# An Antibody Fv Against a DUF3135 Protein: Reading the Interface

The binder covered a mostly helical surface of a DUF3135 domain-containing protein from Hyphomicrobiales, where a nonpolar patch was bordered by acidic side chains, an arginine and a short loop. Every structure and binding effect described here was predicted by computation, not measured.

Target sequence: MTQRSGSDLNDEGLASALRRFPTHAPQIRDLIMRNENFRTICDDLACAEQALLAVDRLQVGIREARRREFKEMVDTLSTEIERLLTQTKVINISGWHDKQQ

Starting antibody Fv: VH: QVQLQESGGDLVKPGGSLRLSCAASGFTFSSSSMNWVRQAPGKGLEWLSSIRRGRGTTNYADSVKGRFTISRDNAKNSLYLQMNSLRAEDTAVYYCARLNIKNFLSPYLDYWGQGTLVTVSS VL: QSALTQPPSASGSPGQSVTISCTGTSSDSVGIDGVSWYQQHPGKAPKLMIYEVSKRPSGVPDRFSGSKSGNTASLTVSGLQAEDEADYFCSSDGTGLRTVFGGGTKLTVL

A model of the two together, with the target as the first chain:
């Protein structure tokens, strides 16, 4: 619905998680509301992604060390999100998506 | 209305241990990253340690790594600093502060407690 | 000692402007692209005055401003008032979100 798209865009942690795990969208929306730890992991993922997009604005001497740091954070946080989604044993509601592929 | 209150500062002998507490109110503590910062008498500010929100990833200044441990209890809205193997140079006012990391390239300490004095002397 | 260098003191008369510098030793660990500034009155806790180089938190008067040029960040206090007499610290982060403070500048209002 058009009335709710603005709140998803303002929720950068939710948006980042949905982008990386689109087949888990219902599980992500439920877990992010119920689990503060999951919420903060998603928020940190968004922050690390934003830092990577902006890293080229840093002074040259520190740029590559910071890029490596934030790439590692994105990888670690994405892996943790995937682990939490698998551990909750959520139902995969992507059946309508799976049939198309 | 954000408030941070340190406690537990005391006089302690070299080699001793002390545990500082920081009580937080007026914000969602479990969703916030936190720092400990100290200031020796007449000296500047020295960052000691941070603990992130969520998984609670920690980091330490080299001067205290291995001797100090930062921890948090989100149910009690409390931050802690366990200090072991204390030395005379650890004499300082110890502050807790909320670490704003909304922009990972520009973190900052937006709220500070009033500090608690630790004196390490023979 | 610090990767951020500040003058130890600065002074000005009421109504004047004073600028405090914060110069980075921008090797591979600390830069000035995200500097914050803290004010500390004697016996009090530090208070955030400037973040992200030039932004003011709510409640900080607009006579406090921040900027950077090259490898130097600056805090400018215009229209000096007696209550501006305090210590001022710049801060930035290094790799691993390790916070670094400058050595501090004692601002005296003459």
């Amino acid at each position: 619905m058009t009335q709710r798209s603005g709140s998803d865009l303002n929720d950068e942690g939710l948006a980042s998680a949905l982008r990386r795990f689109p087949t888990h969208a219902p599980q992500i929306r439920d877990l992010i509301m119920r689990n503060e730890n999951f919420r903060t992991i998603c928020d940190d993922l968004a922050c690390a992604e934003q830092a990577l997009l902006a890293v080229d604005r840093l002074q040259v001497g520190i740029r590559e060390a910071r890029r490596r740091e934030f790439k590692e954070m994105v990888d670690t946080l994405s892996t943790e999100i995937e682990r939490l989604l698998t551990q909750t044993k959520v139902i995969n509601i992507s059946g309508w998506h799976d049939k198309q592929q | 209305q954000v408030q941070l209150q340190e406690s537990g500062g005391d006089l302690v002998k070299p080699g001793g241990s002390l545990r500082l507490s920081c009580a937080a109110s007026g914000f969602t503590f479990s969703s916030s990253s936190m720092n400990w910062v100290r200031q020796a008498p007449g000296k500047g500010l020295e960052w000691l340690s941070s603990i992130r929100r969520g998984r609670g990833t920690t980091n330490y200044a080299d001067s205290v790594k291995g001797r100090f441990t930062i921890s948090r209890d989100n149910a009690k809205n409390s931050l802690y600093l366990q200090m072991n193997s204390l030395r005379a140079e650890d004499t300082a006012v110890y502050y807790c502060a909320r670490l704003n990391i909304k922009n990972f390239l520009s973190p900052y300490l937006d709220y500070w407690g009033q500090g608690t004095l630790v004196t390490v002397s023979s | 000692q610090s990767a951020l260098t500040q003058p130890p003191s600065a002074s000005g008369s009421p109504g004047q402007s004073v600028t405090i510098s914060c110069t980075g030793t921008s090797s591979d660990s600390v830069g000035i692209d995200g500097v914050s500034w803290y004010q500390q009155h004697p016996g009090k806790a530090p208070k955030l005055m400037i973040y992200e180089v030039s932004k003011r938190p709510s409640g900080v008067p607009d006579r406090f401003s921040g900027s950077k040029s090259g490898n130097t960040a600056s805090l400018t206090v215009s229209g000096l008032q007696a209550e501006d007499e305090a210590d001022y610290f710049c801060s930035s982060d290094g790799t691993g979100l390790r916070t670094v403070f400058g050595g501090g500048t004692k601002l005296t209002v003459l």

Residues were numbered sequentially along each chain, not by an antibody convention. Each step began from the best design so far and was compared with it.

## 1. Heavy-chain R53K and light-chain L97Y

Heavy-chain R53, in CDR-H2, lay against target T40 and formed a salt bridge with D44. Light-chain L97, in CDR-L3, grazed target R66 and E69. Together, R53K and L97Y were predicted to destabilize the complex greatly.

The lysine touched target T40 and D43 without bridging to D44, and the salt bridge from heavy-chain R55 to target E80 disappeared. The tyrosine reached target F70 and M73. Lost charge pairing was a plausible cause, but neither substitution was isolated.

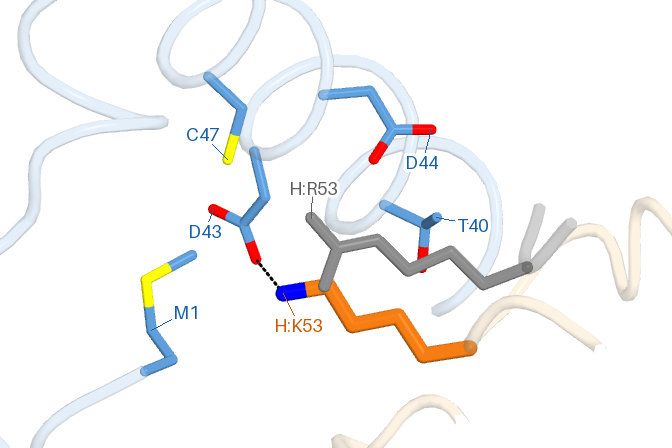
Heavy-chain R53K, with the old side chain gray, the new one orange, and target residues including T40, D43 and D44 blue. These views use one predicted model apiece and draw its polar contacts as dashes; the text goes by what most predictions agree on, which may be fewer bonds.

## 2. Heavy-chain L105I

L105, in CDR-H3, rested on target A51, A54, L58 and F70. Its isomer isoleucine was far inferior by the score.

Isoleucine kept those partners, and heavy-chain R53 added packing against target D44, so the contacts did not explain the loss. Branching nearer the backbone may have fitted this patch poorly.

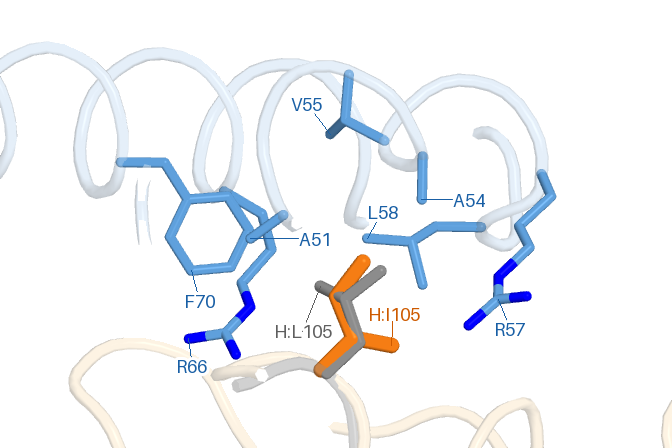
Heavy-chain L105I with target A51, A54, L58 and F70.

## 3. Heavy-chain F104Y

The ring of F104, also in CDR-H3, lay against target D44, C47, A48, F70 and M73. Adding a hydroxyl through F104Y was disfavored by the calculation.

Tyrosine kept the nonpolar contacts and hydrogen-bonded to target D44. That bond perhaps failed to repay the cost of taking the hydroxyl out of water.

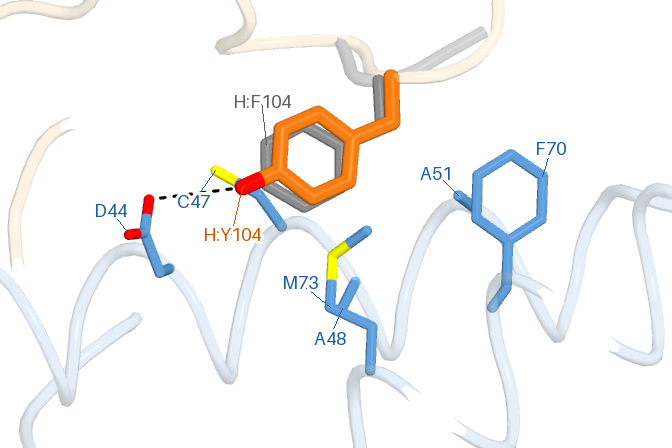
Heavy-chain F104Y among target D44, C47, F70 and M73.

## 4. Heavy-chain K102W

K102, in CDR-H3, only brushed target C47. Tryptophan in its place was expected to hurt badly.

The new residue could not be placed reliably, leaving the cause uncertain. Although lysine made little contact, the loop may have had no room for a bulky ring.

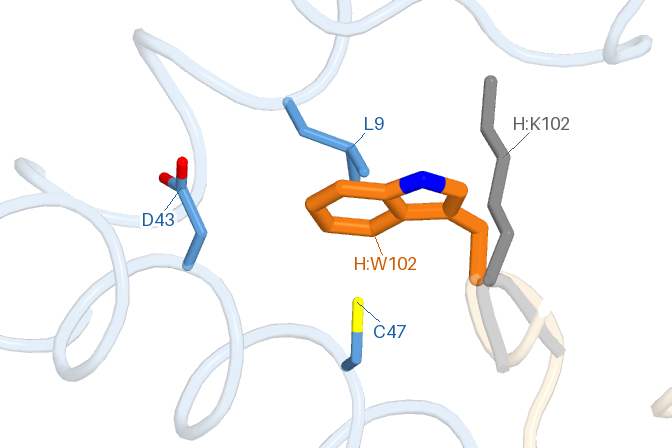
Heavy-chain K102W near target L9, D43 and C47.

## 5. Heavy-chain R53H

This step changed only the arginine that touched target T40 and paired with D44. The calculation strongly disfavored R53H.

Histidine lay against both residues, but a hydrogen bond replaced the salt bridge, and heavy-chain R55 again lost target E80. Taken with step 1, this suggested that the site needed arginine's reach and forked, charged tip.

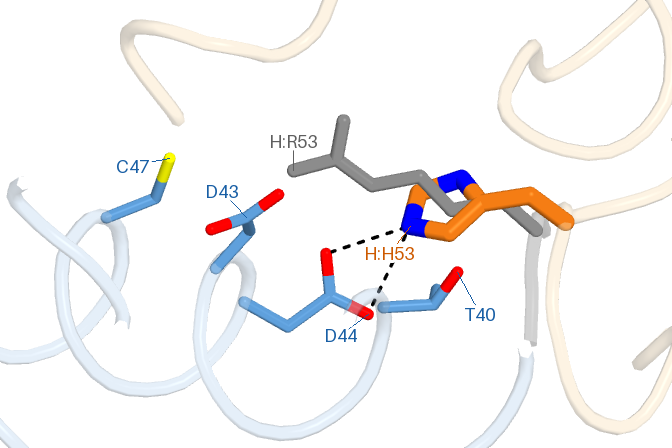
Heavy-chain R53H beside target T40, D43 and D44.

## 6. Heavy-chain L105W

Tryptophan replaced the leucine seated on target A51, A54, L58 and F70. A large destabilization of the complex was predicted.

The modelled placement was too uncertain to assign contacts. The indole ring was possibly too large for the space leucine had filled.

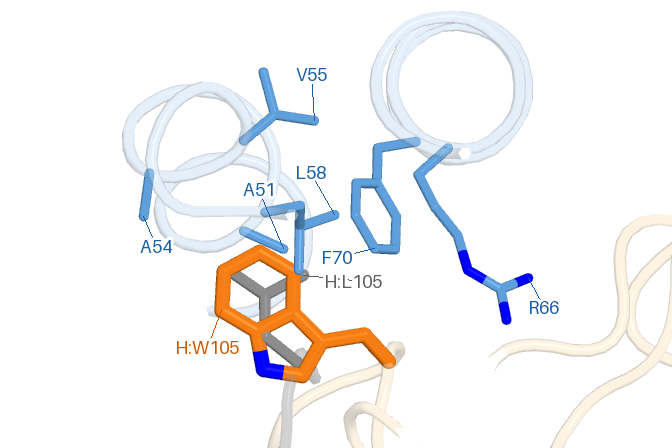
Heavy-chain L105W with target A51, A54, L58 and F70.

## 7. Light-chain G94E

G94, in CDR-L3, hydrogen-bonded through its backbone to target R66. By the score, the glutamate variant was markedly inferior.

No dependable geometry emerged. Glycine permits backbone angles that other residues resist, so the substitution may have distorted the loop.

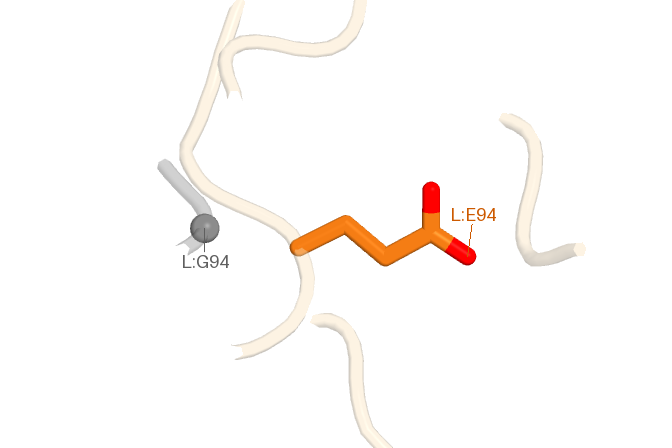
Light-chain G94E, with no target residue close enough to be drawn.

## 8. Light-chain L97F

Phenylalanine replaced the CDR-L3 leucine that skimmed target R66 and E69. L97F was predicted to stabilize the complex and was carried forward in the best design so far.

The ring settled against target M73, while heavy-chain R52 gained a salt bridge with target D44. Aromatic rings pair well with methionine, and both contacts probably contributed. Tyrosine had also reached M73 in step 1, where R53K may have masked a benefit.

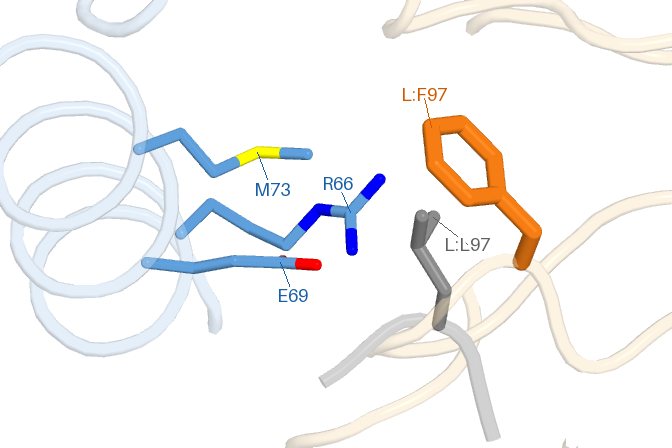
Light-chain L97F near target R66, E69 and M73.

## 9. Heavy-chain L105F and light-chain T95Q

Heavy-chain L105 covered target A51, A54, L58 and F70, while light-chain T95, in CDR-L3, touched target E69. Combining L105F with T95Q was expected to hurt substantially.

Both positions kept their partners. Heavy-chain R55 also reached target I41, and the light-chain G70 backbone bonded to target Q59. These contacts did not account for the result. A poor fit at heavy-chain 105 would agree with steps 2 and 6, although T95Q could have contributed.

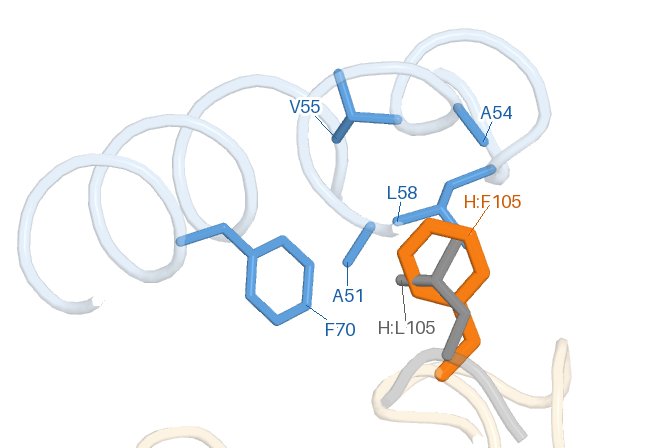
Heavy-chain L105F with target A51, A54, L58 and F70.

## 10. Heavy-chain F104Y in the light-chain L97F background

F104 still touched target D44, C47, A48, F70 and M73, and its backbone now bonded to target R66. On this background, F104Y was again inferior by the score.

Tyrosine kept the packing and hydrogen-bonded to target D44. Light-chain T95 gained contact with target R66, and light-chain F97 with target E69 and F70. However, the backbone bond vanished, as did the bridge from heavy-chain R52 to target D44. As in step 3, the hydroxyl seemed to cost more than it returned.

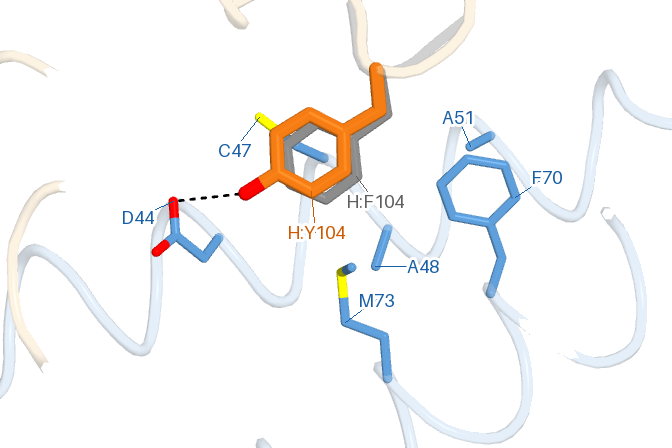
Heavy-chain F104Y beside target D44, A48, F70 and M73.

## 11. Heavy-chain F104W

Tryptophan replaced the same phenylalanine, enlarging the ring that spanned target D44, C47, A48, F70 and M73. The substitution was predicted to destabilize the complex.

Those contacts persisted, and the light-chain I32 backbone gained a hydrogen bond to target Q59, but heavy-chain 104 lost its backbone bond to target R66. The larger ring may have nudged the loop out of position.

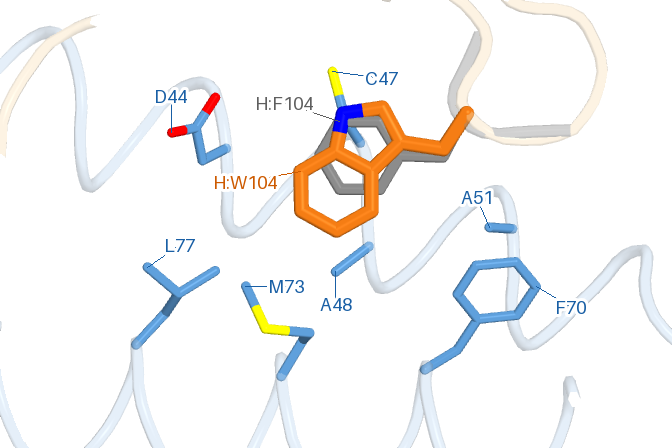
Heavy-chain F104W among target D44, F70, M73 and L77.

## 12. Heavy-chain F104P

Proline took the place of F104, with its ring on the nonpolar patch and its backbone bond to target R66. This variant was heavily disfavored by the calculation.

Its contacts could not be assigned with confidence. Proline removes the aromatic surface and restricts the backbone, and either could have disrupted CDR-H3.

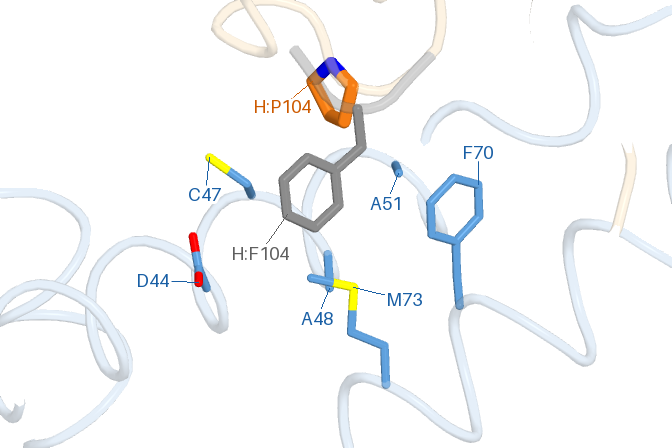
Heavy-chain F104P with target C47, A48, F70 and M73.

## 13. Heavy-chain F104V and light-chain D93F

Valine replaced the heavy-chain F104 ring on the nonpolar patch, and phenylalanine replaced light-chain D93, the CDR-L3 salt-bridge partner of target R66. The pair was expected to hurt.

Valine touched target C47, A51 and F70 but missed D44, A48 and M73. Light-chain F93 traded the salt bridge for packing and a backbone bond to target R66. Elsewhere, light-chain I32, T95 and F97 gained contacts with target Q59, I62 and F70, respectively. Valine may have underfilled the patch, but the effects could not be separated.

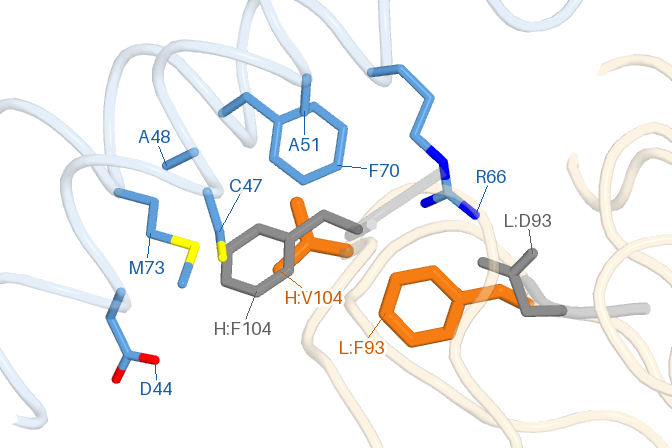
Heavy-chain F104V and light-chain D93F with target C47, A51, R66 and F70.

## 14. Light-chain I32D

I32, in CDR-L1, made only glancing contact with target Q59. With aspartate there, the complex was predicted to be much less stable.

Aspartate lay against target L58, while light-chain D33 lost both its contact with that leucine and its bond to the target Q59 backbone. Heavy-chain R52 also lost its bridge to target D44. A new negative charge beside another aspartate and a nonpolar residue probably shifted the binder.

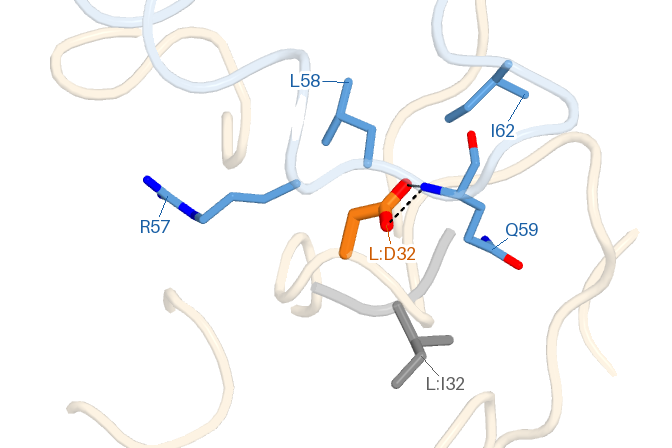
Light-chain I32D near target R57, L58, Q59 and I62, with the old binder laid onto the new pose.

## 15. Heavy-chain S31D

S31, in CDR-H1, hydrogen-bonded to target E36. S31D was about equal by the score and was not kept.

Aspartate formed a salt bridge with target R39 but sat close to the negative E36. Attraction and repulsion plausibly cancelled.

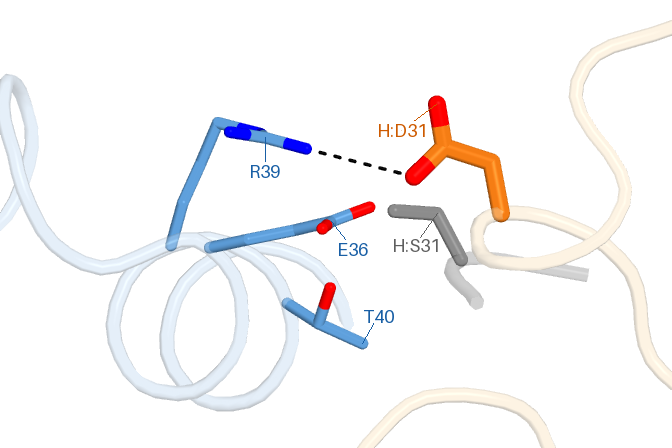
Heavy-chain S31D beside target E36, R39 and T40.

## 16. Light-chain D93R and T95S

In CDR-L3, D93 paired with target R66, and T95 rested on target E69. The calculation favored D93R with T95S, and both were kept.

Arginine formed a salt bridge with target E69. Despite their like charges, it also lay against target R66 and made a backbone hydrogen bond with it. Serine scarcely touched either residue. Light-chain G94 lost its bond to target R66, but the backbones of light-chain S29 and I32 bonded to target R66 and Q59, respectively, and light-chain D33 added packing against target Q59. This wider network likely outweighed the repulsion, although neither substitution could be credited alone.

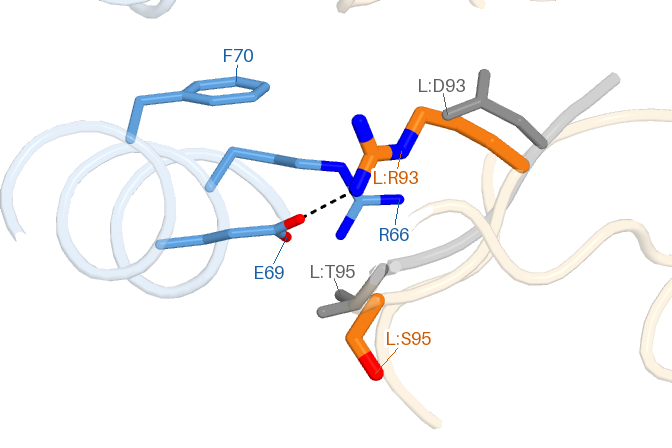
Light-chain D93R and T95S with target R66, E69 and F70.

## What the predictions favored

The best design overall came from step 16 and carried light-chain D93R, T95S and L97F on an unchanged heavy chain. It was far superior to the start by the score, and its interface was modelled with confidence.

Final design: VH: QVQLQESGGDLVKPGGSLRLSCAASGFTFSSSSMNWVRQAPGKGLEWLSSIRRGRGTTNYADSVKGRFTISRDNAKNSLYLQMNSLRAEDTAVYYCARLNIKNFLSPYLDYWGQGTLVTVSS VL: QSALTQPPSASGSPGQSVTISCTGTSSDSVGIDGVSWYQQHPGKAPKLMIYEVSKRPSGVPDRFSGSKSGNTASLTVSGLQAEDEADYFCSSRGSGFRTVFGGGTKLTVL

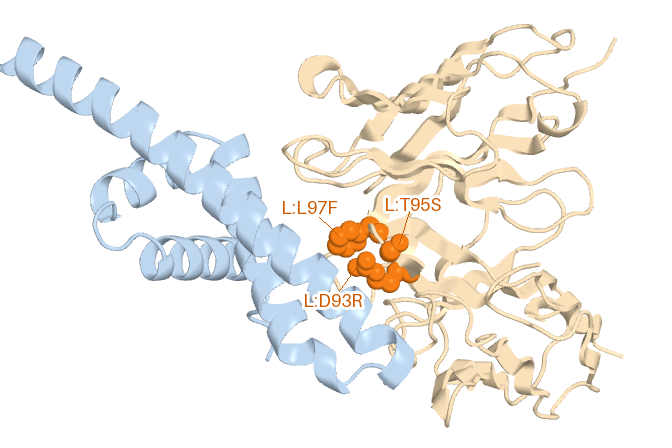
The whole final complex, with the target pale blue, the binder pale orange and side chains that differ from the start as orange spheres.

On the target's nonpolar patch, the predictions favored phenylalanine at heavy-chain 104 and leucine at 105 over every alternative tried, joined by light-chain F97 against target M73. Around the patch, they favored arginines facing acids: heavy-chain R52 and R53 at target D44, and light-chain R93, accompanied by S95, at target E69. Hydrogen bonds from CDR-H1 to target E36, and from the light chain to target Q59, R66 and E69, completed the interface.

The predictions argued against reshaping heavy-chain 104 or 105, shortening heavy-chain R53, putting tryptophan at heavy-chain 102, or placing an acid at light-chain 32 or 94. Several disfavored variants gained contacts, so side-chain fit appeared to matter more on this surface than simply touching more of it.